# Editing a nanobody against the endonuclease RuvC

Target, the crossover junction endodeoxyribonuclease RuvC from Alphaproteobacteria: MAKIILGIDPGLLHTGWAIIESAGQTRKYISSGVILPKVKDPLEVRLTRIFNEIIKVCETFRPDECAIEITFVNNNPTSTLLLGHARAAAIVAVGTKKIPIFEIQPNVIKKAITGSGHADKSQITSMLKILLPNAKPQTTDEADAIAIALAHSNIIRY

Starting nanobody: QVQLVESGGGLVQAGGSLRLSCGASGTISIILIMGWYRQASGKQRELVASINILGIIYYADSVKGRFTISRDNAKNTVYLQMNSLKPEDTAVYYCKAVIAIDGGVRMYWGQGTQVTVSS

Computed backbone of the complex, before any changes:
Amino acid sequence: MAKIILGIDPGLLHTGWAIIESAGQTRKYISSGVILPKVKDPLEVRLTRIFNEIIKVCETFRPDECAIEITFVNNNPTSTLLLGHARAAAIVAVGTKKIPIFEIQPNVIKKAITGSGHADKSQITSMLKILLPNAKPQTTDEADAIAIALAHSNIIRY
Amino acid sequence: QVQLVESGGGLVQAGGSLRLSCGASGTISIILIMGWYRQASGKQRELVASINILGIIYYADSVKGRFTISRDNAKNTVYLQMNSLKPEDTAVYYCKAVIAIDGGVRMYWGQGTQVTVSS
Repeated sequence: MAKIILGIDPGLLHTGWAIIESAGQTRKYISSGVILPKVKDPLEVRLTRIFNEIIKVCETFRPDECAIEITFVNNNPTSTLLLGHARAAAIVAVGTKKIPIFEIQPNVIKKAITGSGHADKSQITSMLKILLPNAKPQTTDEADAIAIALAHSNIIRY
Repeated sequence: QVQLVESGGGLVQAGGSLRLSCGASGTISIILIMGWYRQASGKQRELVASINILGIIYYADSVKGRFTISRDNAKNTVYLQMNSLKPEDTAVYYCKAVIAIDGGVRMYWGQGTQVTVSS
């Protein structure tokens, strides 16, 4: 049975999203994009932009499942909090559509795409270009969202 | 269509060595990832080792230092050199390939080869 998978790479400056079809032994790229809230807008306007755009993605593609990267607390409390806000806006949007949400650890994503939990950004990007030659992401945020969706689809991992 | 054929399995005493081969044939575009999985009787299938087109290699912890994966791109073949074999390595070993298709990838599996390690 085919599943439509939404991957989300949240961020207050850039939120990436990607849609992958998973059917049996086949994984196909469908679409991807980036949401760019204006830095000068108030926080609530930026979060509403993320919410509304993710709603549009869910209505357009009707995903069966959503995958999002687990947020880890970093050394910068302000950036961690802002990432948490952006993440919550995306999660609530998906949740209003009754789409189940799955959290994925960064090392699992790296292993699924490259075979190594320690892969760097360039290795991940190189593998994505080869794995999905017709996927033409315009930004690294889109590439990260594609990687999240592919990892959820268990392309390498058992 | 693509076929994966494993060979090199058999019976070996503990401490011995075997070399598995997996050849891919058919209409092959680009092989992005090849790997070896194993399934012991009554157990779940597990990833043992993989190698991708960029040369990045993975090993399961249980085989690190004993097993070596390698690839011959000219022959579309992947190898698993298994040294210092233990009875715990007894399993059916399966080859898997992730191959590019239009708009995505497709995964293929071999039929498996039995490896039996006697004490």

The site had two main parts. Along a target strand and the adjoining loop, the nanobody's CDR3 paired backbone to backbone with target Gln25, Arg27 and Tyr29. Nearby, CDR1 and CDR2 covered a hydrophobic helical surface formed by target Met127, Ile130 and Leu131. Target Ile155 and Ile156, in a loop, offered further packing.

All structures and binding effects described here were computed, not measured. Numbering is sequential along each chain and follows no antibody scheme. Each candidate was made from, and compared with, the best design so far, called the incumbent.

## Ile101 to Glu and Arg106 to Tyr

The candidate with Ile101 to Glu and Arg106 to Tyr was predicted to be a severely compromised binder. Binder Ile101 had only grazed the target, whereas Arg106 had lain against target Gln25 and hydrogen-bonded to Thr26. The candidate could not be placed reliably, so its contacts offered no explanation.

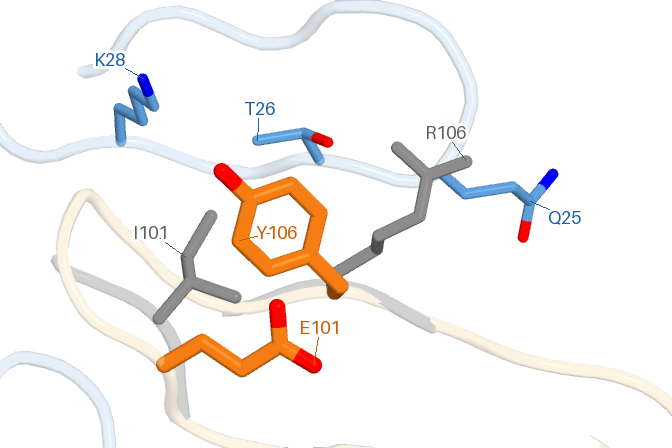
Arg106 to Tyr and Ile101 to Glu overlaid on the earlier pose, with old side chains gray, new ones orange, and target Gln25, Thr26 and Lys28 blue. Throughout, dashed lines are the polar contacts of just the one model drawn; the text follows the consensus of the predictions, so the two can differ.

## Val105 to Tyr

Judged against the incumbent, Val105 to Tyr improved predicted binding, and it was carried forward. Both residues made a backbone hydrogen bond with target Arg27 and packed against Arg27 and Leu131. The tyrosine gave up target Ile155 but reached Leu132 and Leu150, suggesting that its ring filled a hydrophobic recess too deep for valine. Elsewhere, binder Leu47 and Tyr58 met target Lys111, while binder Lys96 lost its bond to the backbone of target Ile155.

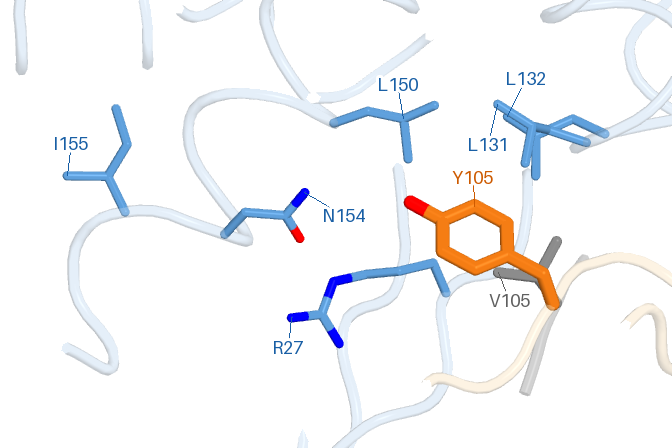
Val105 to Tyr among target Arg27, Leu131, Leu132, Leu150 and Ile155.

## Arg106 to Ser

With Arg106 to Ser, predicted recognition of the target was essentially unchanged, and the incumbent stayed. Serine kept a hydrogen bond to target Thr26 while giving up the packing against Gln25. Neither the length nor the charge of arginine seemed necessary here.

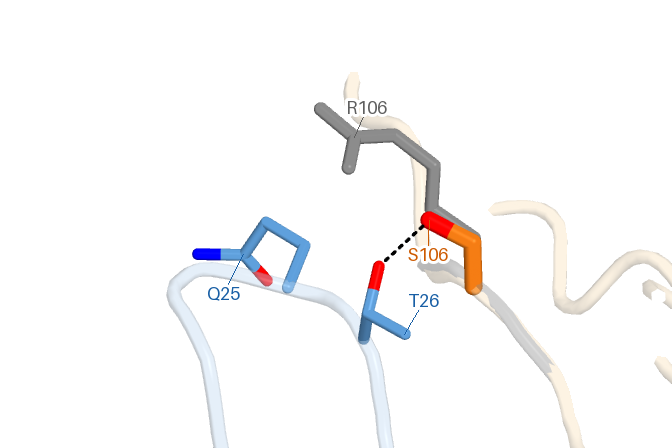
Arg106 to Ser beside target Gln25 and Thr26.

## Ile30 to Arg and Lys96 to Arg

In the model, Ile30 to Arg with Lys96 to Arg appeared to leave the nanobody better at binding, and this became the incumbent. Neither old residue had a steady contact, and binder Arg30 and Arg96 merely brushed target Ile130 and Asn154, respectively. These contacts did not explain the gain, and neither edit could be credited alone.

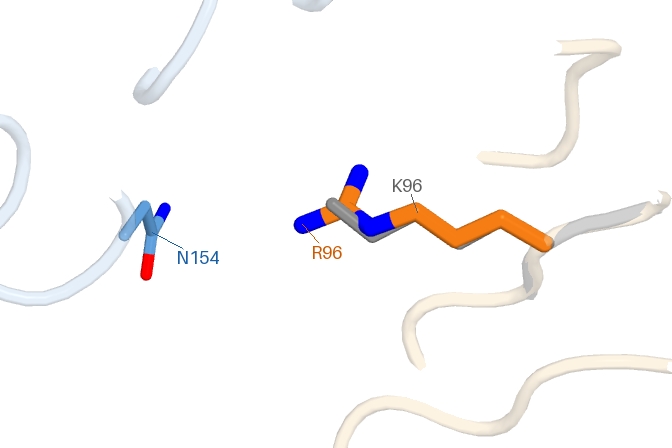
Lys96 to Arg near target Asn154.

## Arg30 to Lys

The Arg30 to Lys candidate behaved in the prediction much like the incumbent and was not adopted. Arginine's glancing contact with target Ile130 disappeared, and lysine found no steady partner. That contact probably mattered little, although the edit left the role of the positive charge untested.

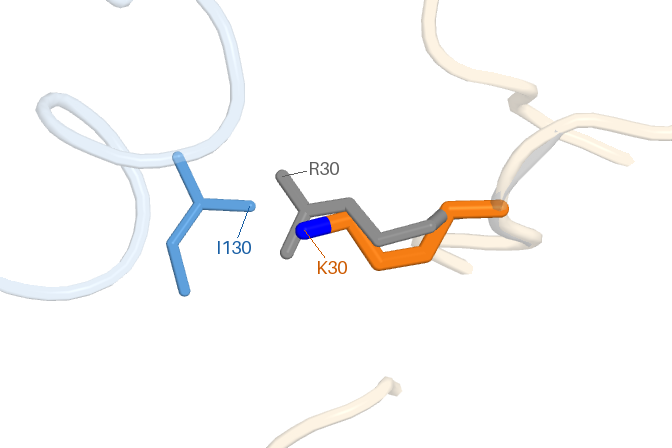
Arg30 to Lys near target Ile130.

## Leu32 to Phe, Tyr58 to Pro, Tyr105 to Ser and Arg106 to Tyr

Against the incumbent, these edits greatly diminished predicted binding. Binder Leu32 had covered target Ile130 and Leu131, binder Tyr58 had hydrogen-bonded to target Lys111, and binder Tyr105 had occupied the leucine-lined recess. No dependable pose emerged. Serine could hardly fill the space of a ring, and proline may have distorted the CDR2 backbone, but the effects could not be separated.

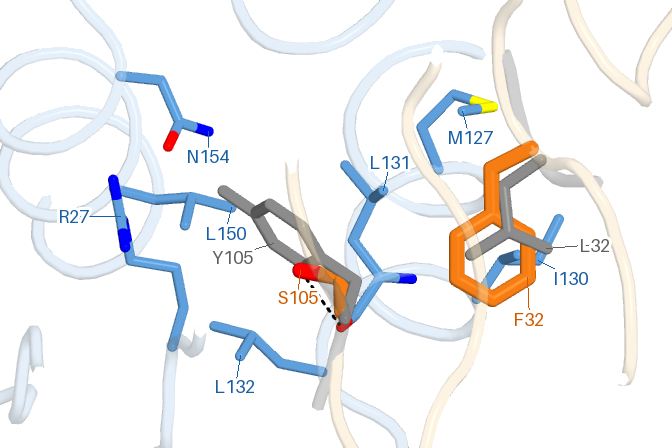
Tyr105 to Ser and Leu32 to Phe with target Arg27, Ile130, Leu131, Leu132 and Leu150.

## Met107 to Gly

With Met107 to Gly, modelled recognition was poorer. The backbone hydrogen bond with target Gln25 survived, but methionine's packing against target Gln25, Arg27 and Asn154 was gone, and binder Tyr105 slipped off target Leu132. New hydrogen bonds from binder Arg96 and Tyr105 apparently did not repay the lost packing in this setting.

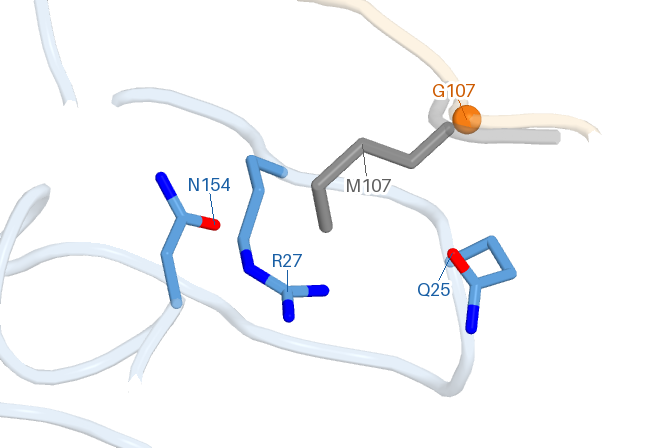
Met107 to Gly beside target Gln25, Arg27 and Asn154.

## Asp102 to Glu and Met107 to Gly

In the model, Asp102 to Glu with Met107 to Gly left the nanobody worse at binding. Either acid at binder position 102 only skimmed target Lys28, while glycine again removed methionine's packing. Since Met107 to Gly had been unfavorable alone, it was the likelier cause, and the longer acid brought no evident rescue.

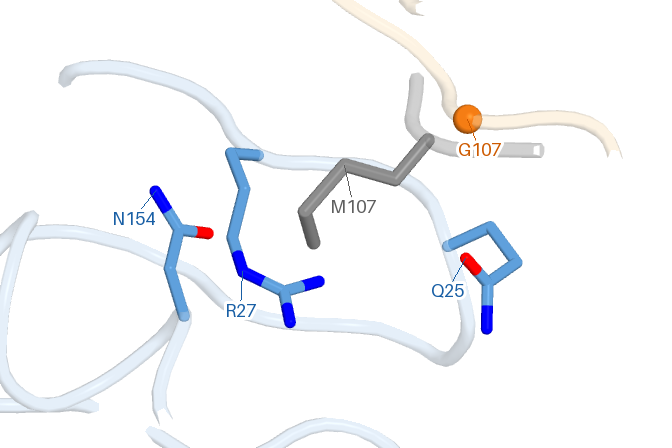
Met107 to Gly with target Gln25, Arg27 and Asn154.

## Gly103 to Asp and Tyr105 to Phe

The candidate carrying Gly103 to Asp and Tyr105 to Phe was computed to be a weaker binder. Aspartate gained a salt bridge with target Lys28, and phenylalanine kept tyrosine's contacts, so the edited sites showed no obvious defect. Farther away, binder Ile53 lost target Met127 and binder Tyr58 lost target His118. The cost may have come from losing glycine's backbone freedom or tyrosine's hydroxyl.

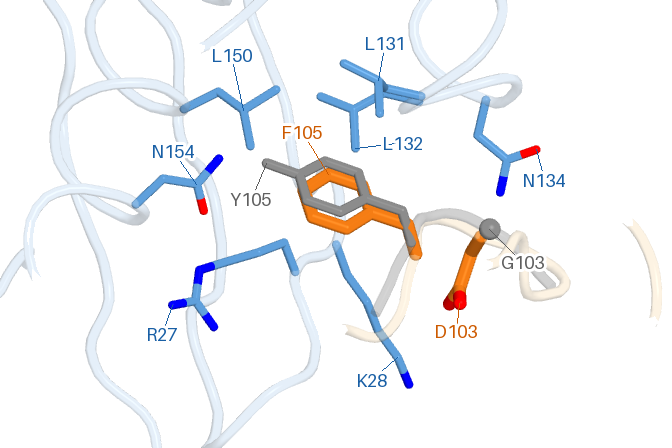
Tyr105 to Phe and Gly103 to Asp with target Arg27, Lys28, Leu131, Leu132 and Leu150.

## Asn52 to His, Leu54 to Tyr, Ile101 to Gln and Tyr105 to Trp

Relative to the incumbent, this combination sharply reduced expected binding. Binder Asn52 had hydrogen-bonded to the backbone of target Thr114, and binder Leu54 had rested on target Ser126, Met127 and Ile130. Larger rings at those positions and at binder position 105 may have crowded the interface, but there was no trustworthy pose in which to check.

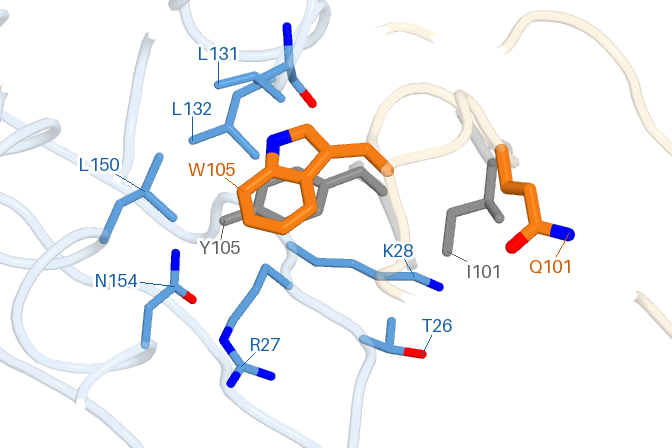
Tyr105 to Trp and Ile101 to Gln overlaid on the earlier pose, with target Thr26, Arg27, Lys28, Leu131 and Leu150.

## Ile33 to Leu, Leu54 to Met, Arg96 to Pro and Gly104 to Ser

With these edits, predicted recognition was far poorer. Binder Ile33 and Leu54 had both packed against target Met127, while binder Arg96 and Gly104 had made only marginal contacts. The new complex was too uncertain to interpret. Proline, which lacks a backbone amide hydrogen, might have disrupted the strand leading into CDR3, though any of the edits could have contributed.

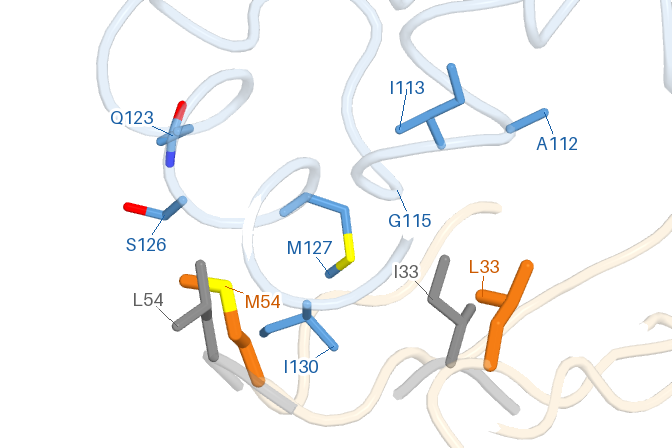
Leu54 to Met and Ile33 to Leu near target Gln123, Ser126, Met127 and Ile130.

## Ser50 to Thr, Leu54 to Ile, Arg96 to Lys and Met107 to Gly

In the model, these edits together appeared to make the nanobody a better binder, and all passed into the new incumbent. The pose shifted. Binder Ser50 had hydrogen-bonded to the backbone of target Gly115, whereas threonine, with its extra methyl group, packed against target Ile156 and Tyr158, as did the binder's framework residue Leu47. Binder Ile54 kept target Met127 and exchanged Ser126 and Ile130 for Gln123. The restored Lys96 hydrogen-bonded to target Gln25 and the backbone of Ile155.

Binder Gly107 again kept only its backbone bond with target Gln25. An edit that had hurt alone was thus accommodated in company, perhaps because the shifted pose offered other packing. No single edit could claim the gain.

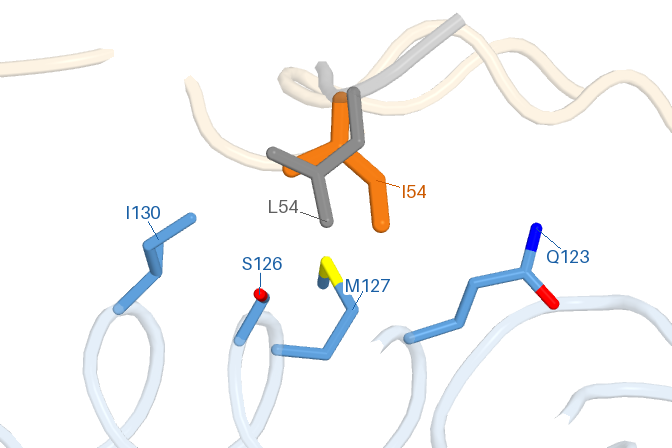
Leu54 to Ile against target Gln123, Ser126, Met127 and Ile130.

## Tyr105 to Phe and Arg106 to Pro

The candidate with Tyr105 to Phe and Arg106 to Pro was predicted to be a much weaker binder. Binder Tyr105 had paired with the backbone of target Arg27, and binder Arg106 had leaned on target Gln25. No convincing placement was found. Phenylalanine had preserved the ring's contacts earlier, so distortion of the paired strand by proline seemed the likelier, though unproven, cause.

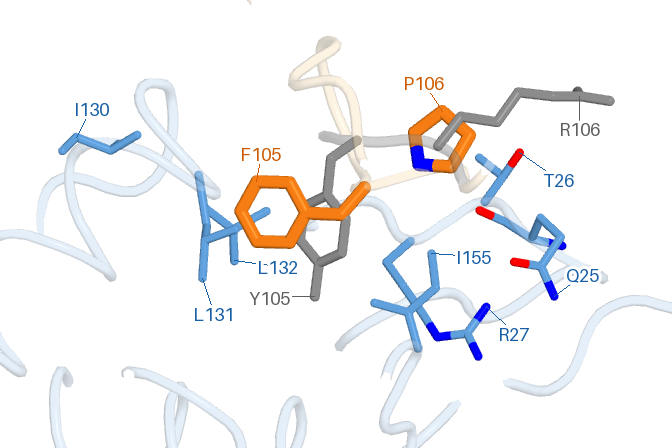
Tyr105 to Phe and Arg106 to Pro overlaid on the earlier pose, with target Gln25, Thr26, Arg27 and Leu131.

## Ile54 to Leu and Gly103 to Phe

Compared with the incumbent, Ile54 to Leu with Gly103 to Phe greatly diminished computed binding. Leucine returned to target Ser126, Met127 and Ile130, leaving Gln123. Phenylalanine kept glycine's backbone bond with target Tyr29 and added packing against Asn134. However, binder Ile33 and Leu47 came off target Ile156, and Leu47 also lost target Tyr158. Those distant losses may have outweighed the local gains.

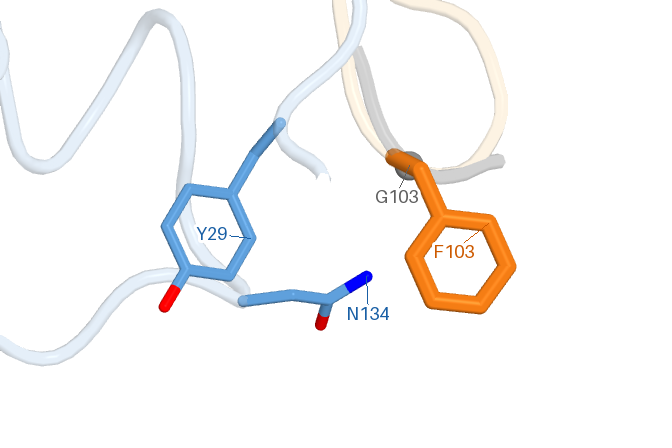
Gly103 to Phe beside target Tyr29 and Asn134.

## Ile33 to Tyr

With Ile33 to Tyr, modelled recognition was far poorer. Tyrosine kept isoleucine's contact with target Ile156, added packing against Thr114 and Met127, and hydrogen-bonded to the backbone of Ile113 and Thr114. Yet binder Leu32 lost target Ile130, and binder Leu47 lost target Ile156 and Tyr158. The bulky ring seemed to win its own contacts at the expense of the surrounding fit.

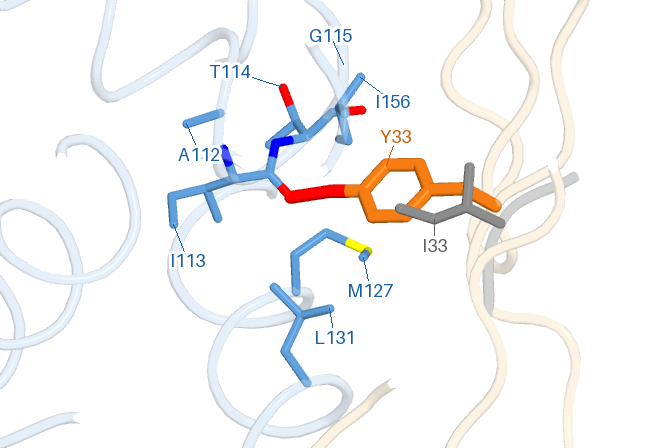
Ile33 to Tyr among target Ile113, Thr114, Met127 and Ile156.

## Ile33 to Leu, Gly103 to Phe, Tyr105 to Phe and Gly107 to Ala

In the model, this set left the nanobody much worse at binding. The CDR3 backbone bonds persisted, and binder Phe103 and Ala107 even added packing. But binder Leu33 scarcely reached target Ile156, which also lost binder Leu47 and Thr50. Uncovering that hydrophobic side chain was again a plausible cause, though it could not be assigned to one edit.

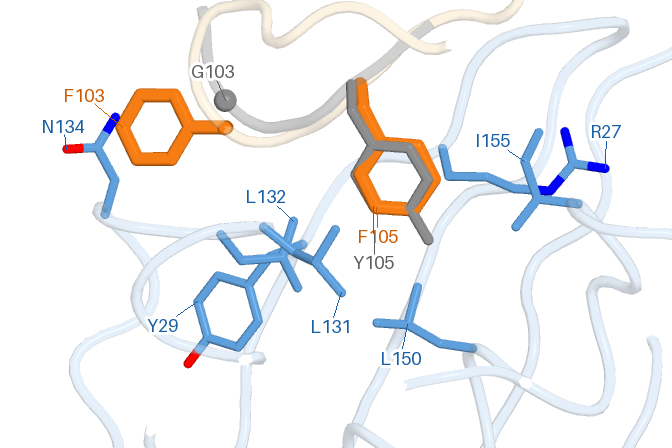
Tyr105 to Phe and Gly103 to Phe with target Arg27, Tyr29, Leu131, Asn134 and Leu150.

## Ile54 to His, Ile56 to Gln, Arg106 to Asn and Gly107 to Met

The candidate with these edits behaved as a compromised binder in the prediction and was set aside. Binder Ile54 and Ile56 had together covered target Thr114, Gln123 and Met127. In a shifted pose, histidine lay against target Ile130 and glutamine hardly engaged. Binder Asn106 hydrogen-bonded to target Thr26, and methionine regained packing against target Gln25 and Arg27. This apparently did not offset the more polar CDR2 and the departure of binder Leu47 from target Ile156 and Tyr158.

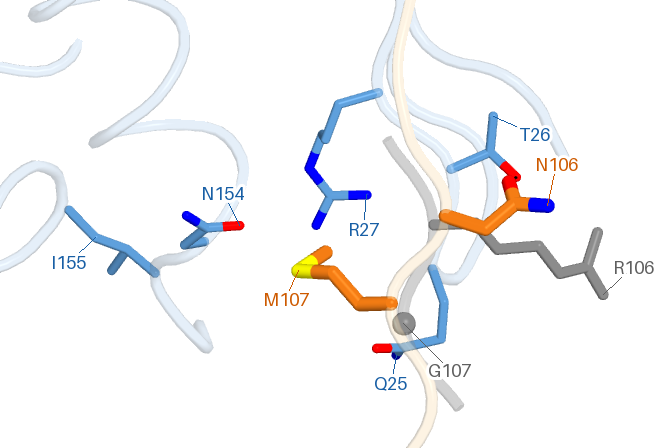
Gly107 to Met and Arg106 to Asn beside target Gln25, Thr26 and Arg27.

## The best design and what the target wants

The best design came from the candidate that combined Ser50 to Thr, Leu54 to Ile, Arg96 to Lys and Met107 to Gly. It also inherited Val105 to Tyr and Ile30 to Arg, while position 96 was back to its original lysine. Its interface was modelled with confidence, and its predicted binding was far better than that of the starting nanobody.

Final nanobody: QVQLVESGGGLVQAGGSLRLSCGASGTISRILIMGWYRQASGKQRELVATINIIGIIYYADSVKGRFTISRDNAKNTVYLQMNSLKPEDTAVYYCKAVIAIDGGYRGYWGQGTQVTVSS

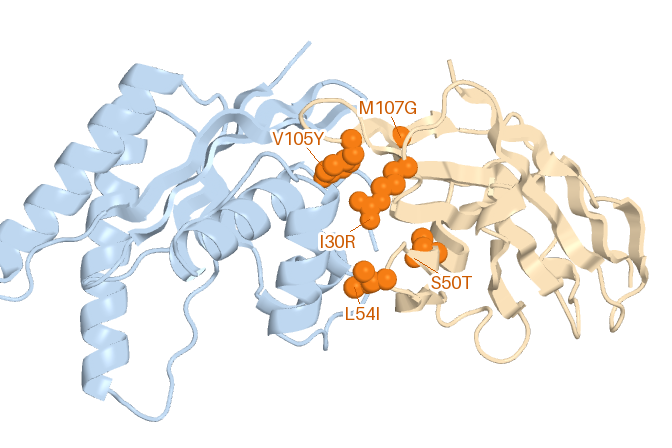
The whole final complex, with the target pale blue, the binder pale orange and side chains that differ from the start as orange spheres.

The predictions favored a CDR3 whose backbone at positions 103, 105 and 107 paired with target Tyr29, Arg27 and Gln25. The clearest side-chain preference was tyrosine over valine at binder position 105, against target Leu131, Leu132 and Leu150. Binder position 106 tolerated serine, whereas every candidate that replaced Gly103 fared worse, always alongside other edits. Glycine at 107 was favored only in combination.

Elsewhere, the predictions favored medium-sized aliphatic side chains at binder positions 32, 53, 54 and 56 on the target's helices, with hydrogen bonds from binder Asn52 and Lys96 to the target backbone. They also favored keeping binder Ile33, Leu47 and Thr50 over the patch formed by target Ile156 and Tyr158. They argued against tyrosine at binder position 33 and, less directly, against prolines in the binding strands or several enlarged side chains at once. Above all, new local contacts were a poor trade in the final pose when they came with looser packing around target Ile156.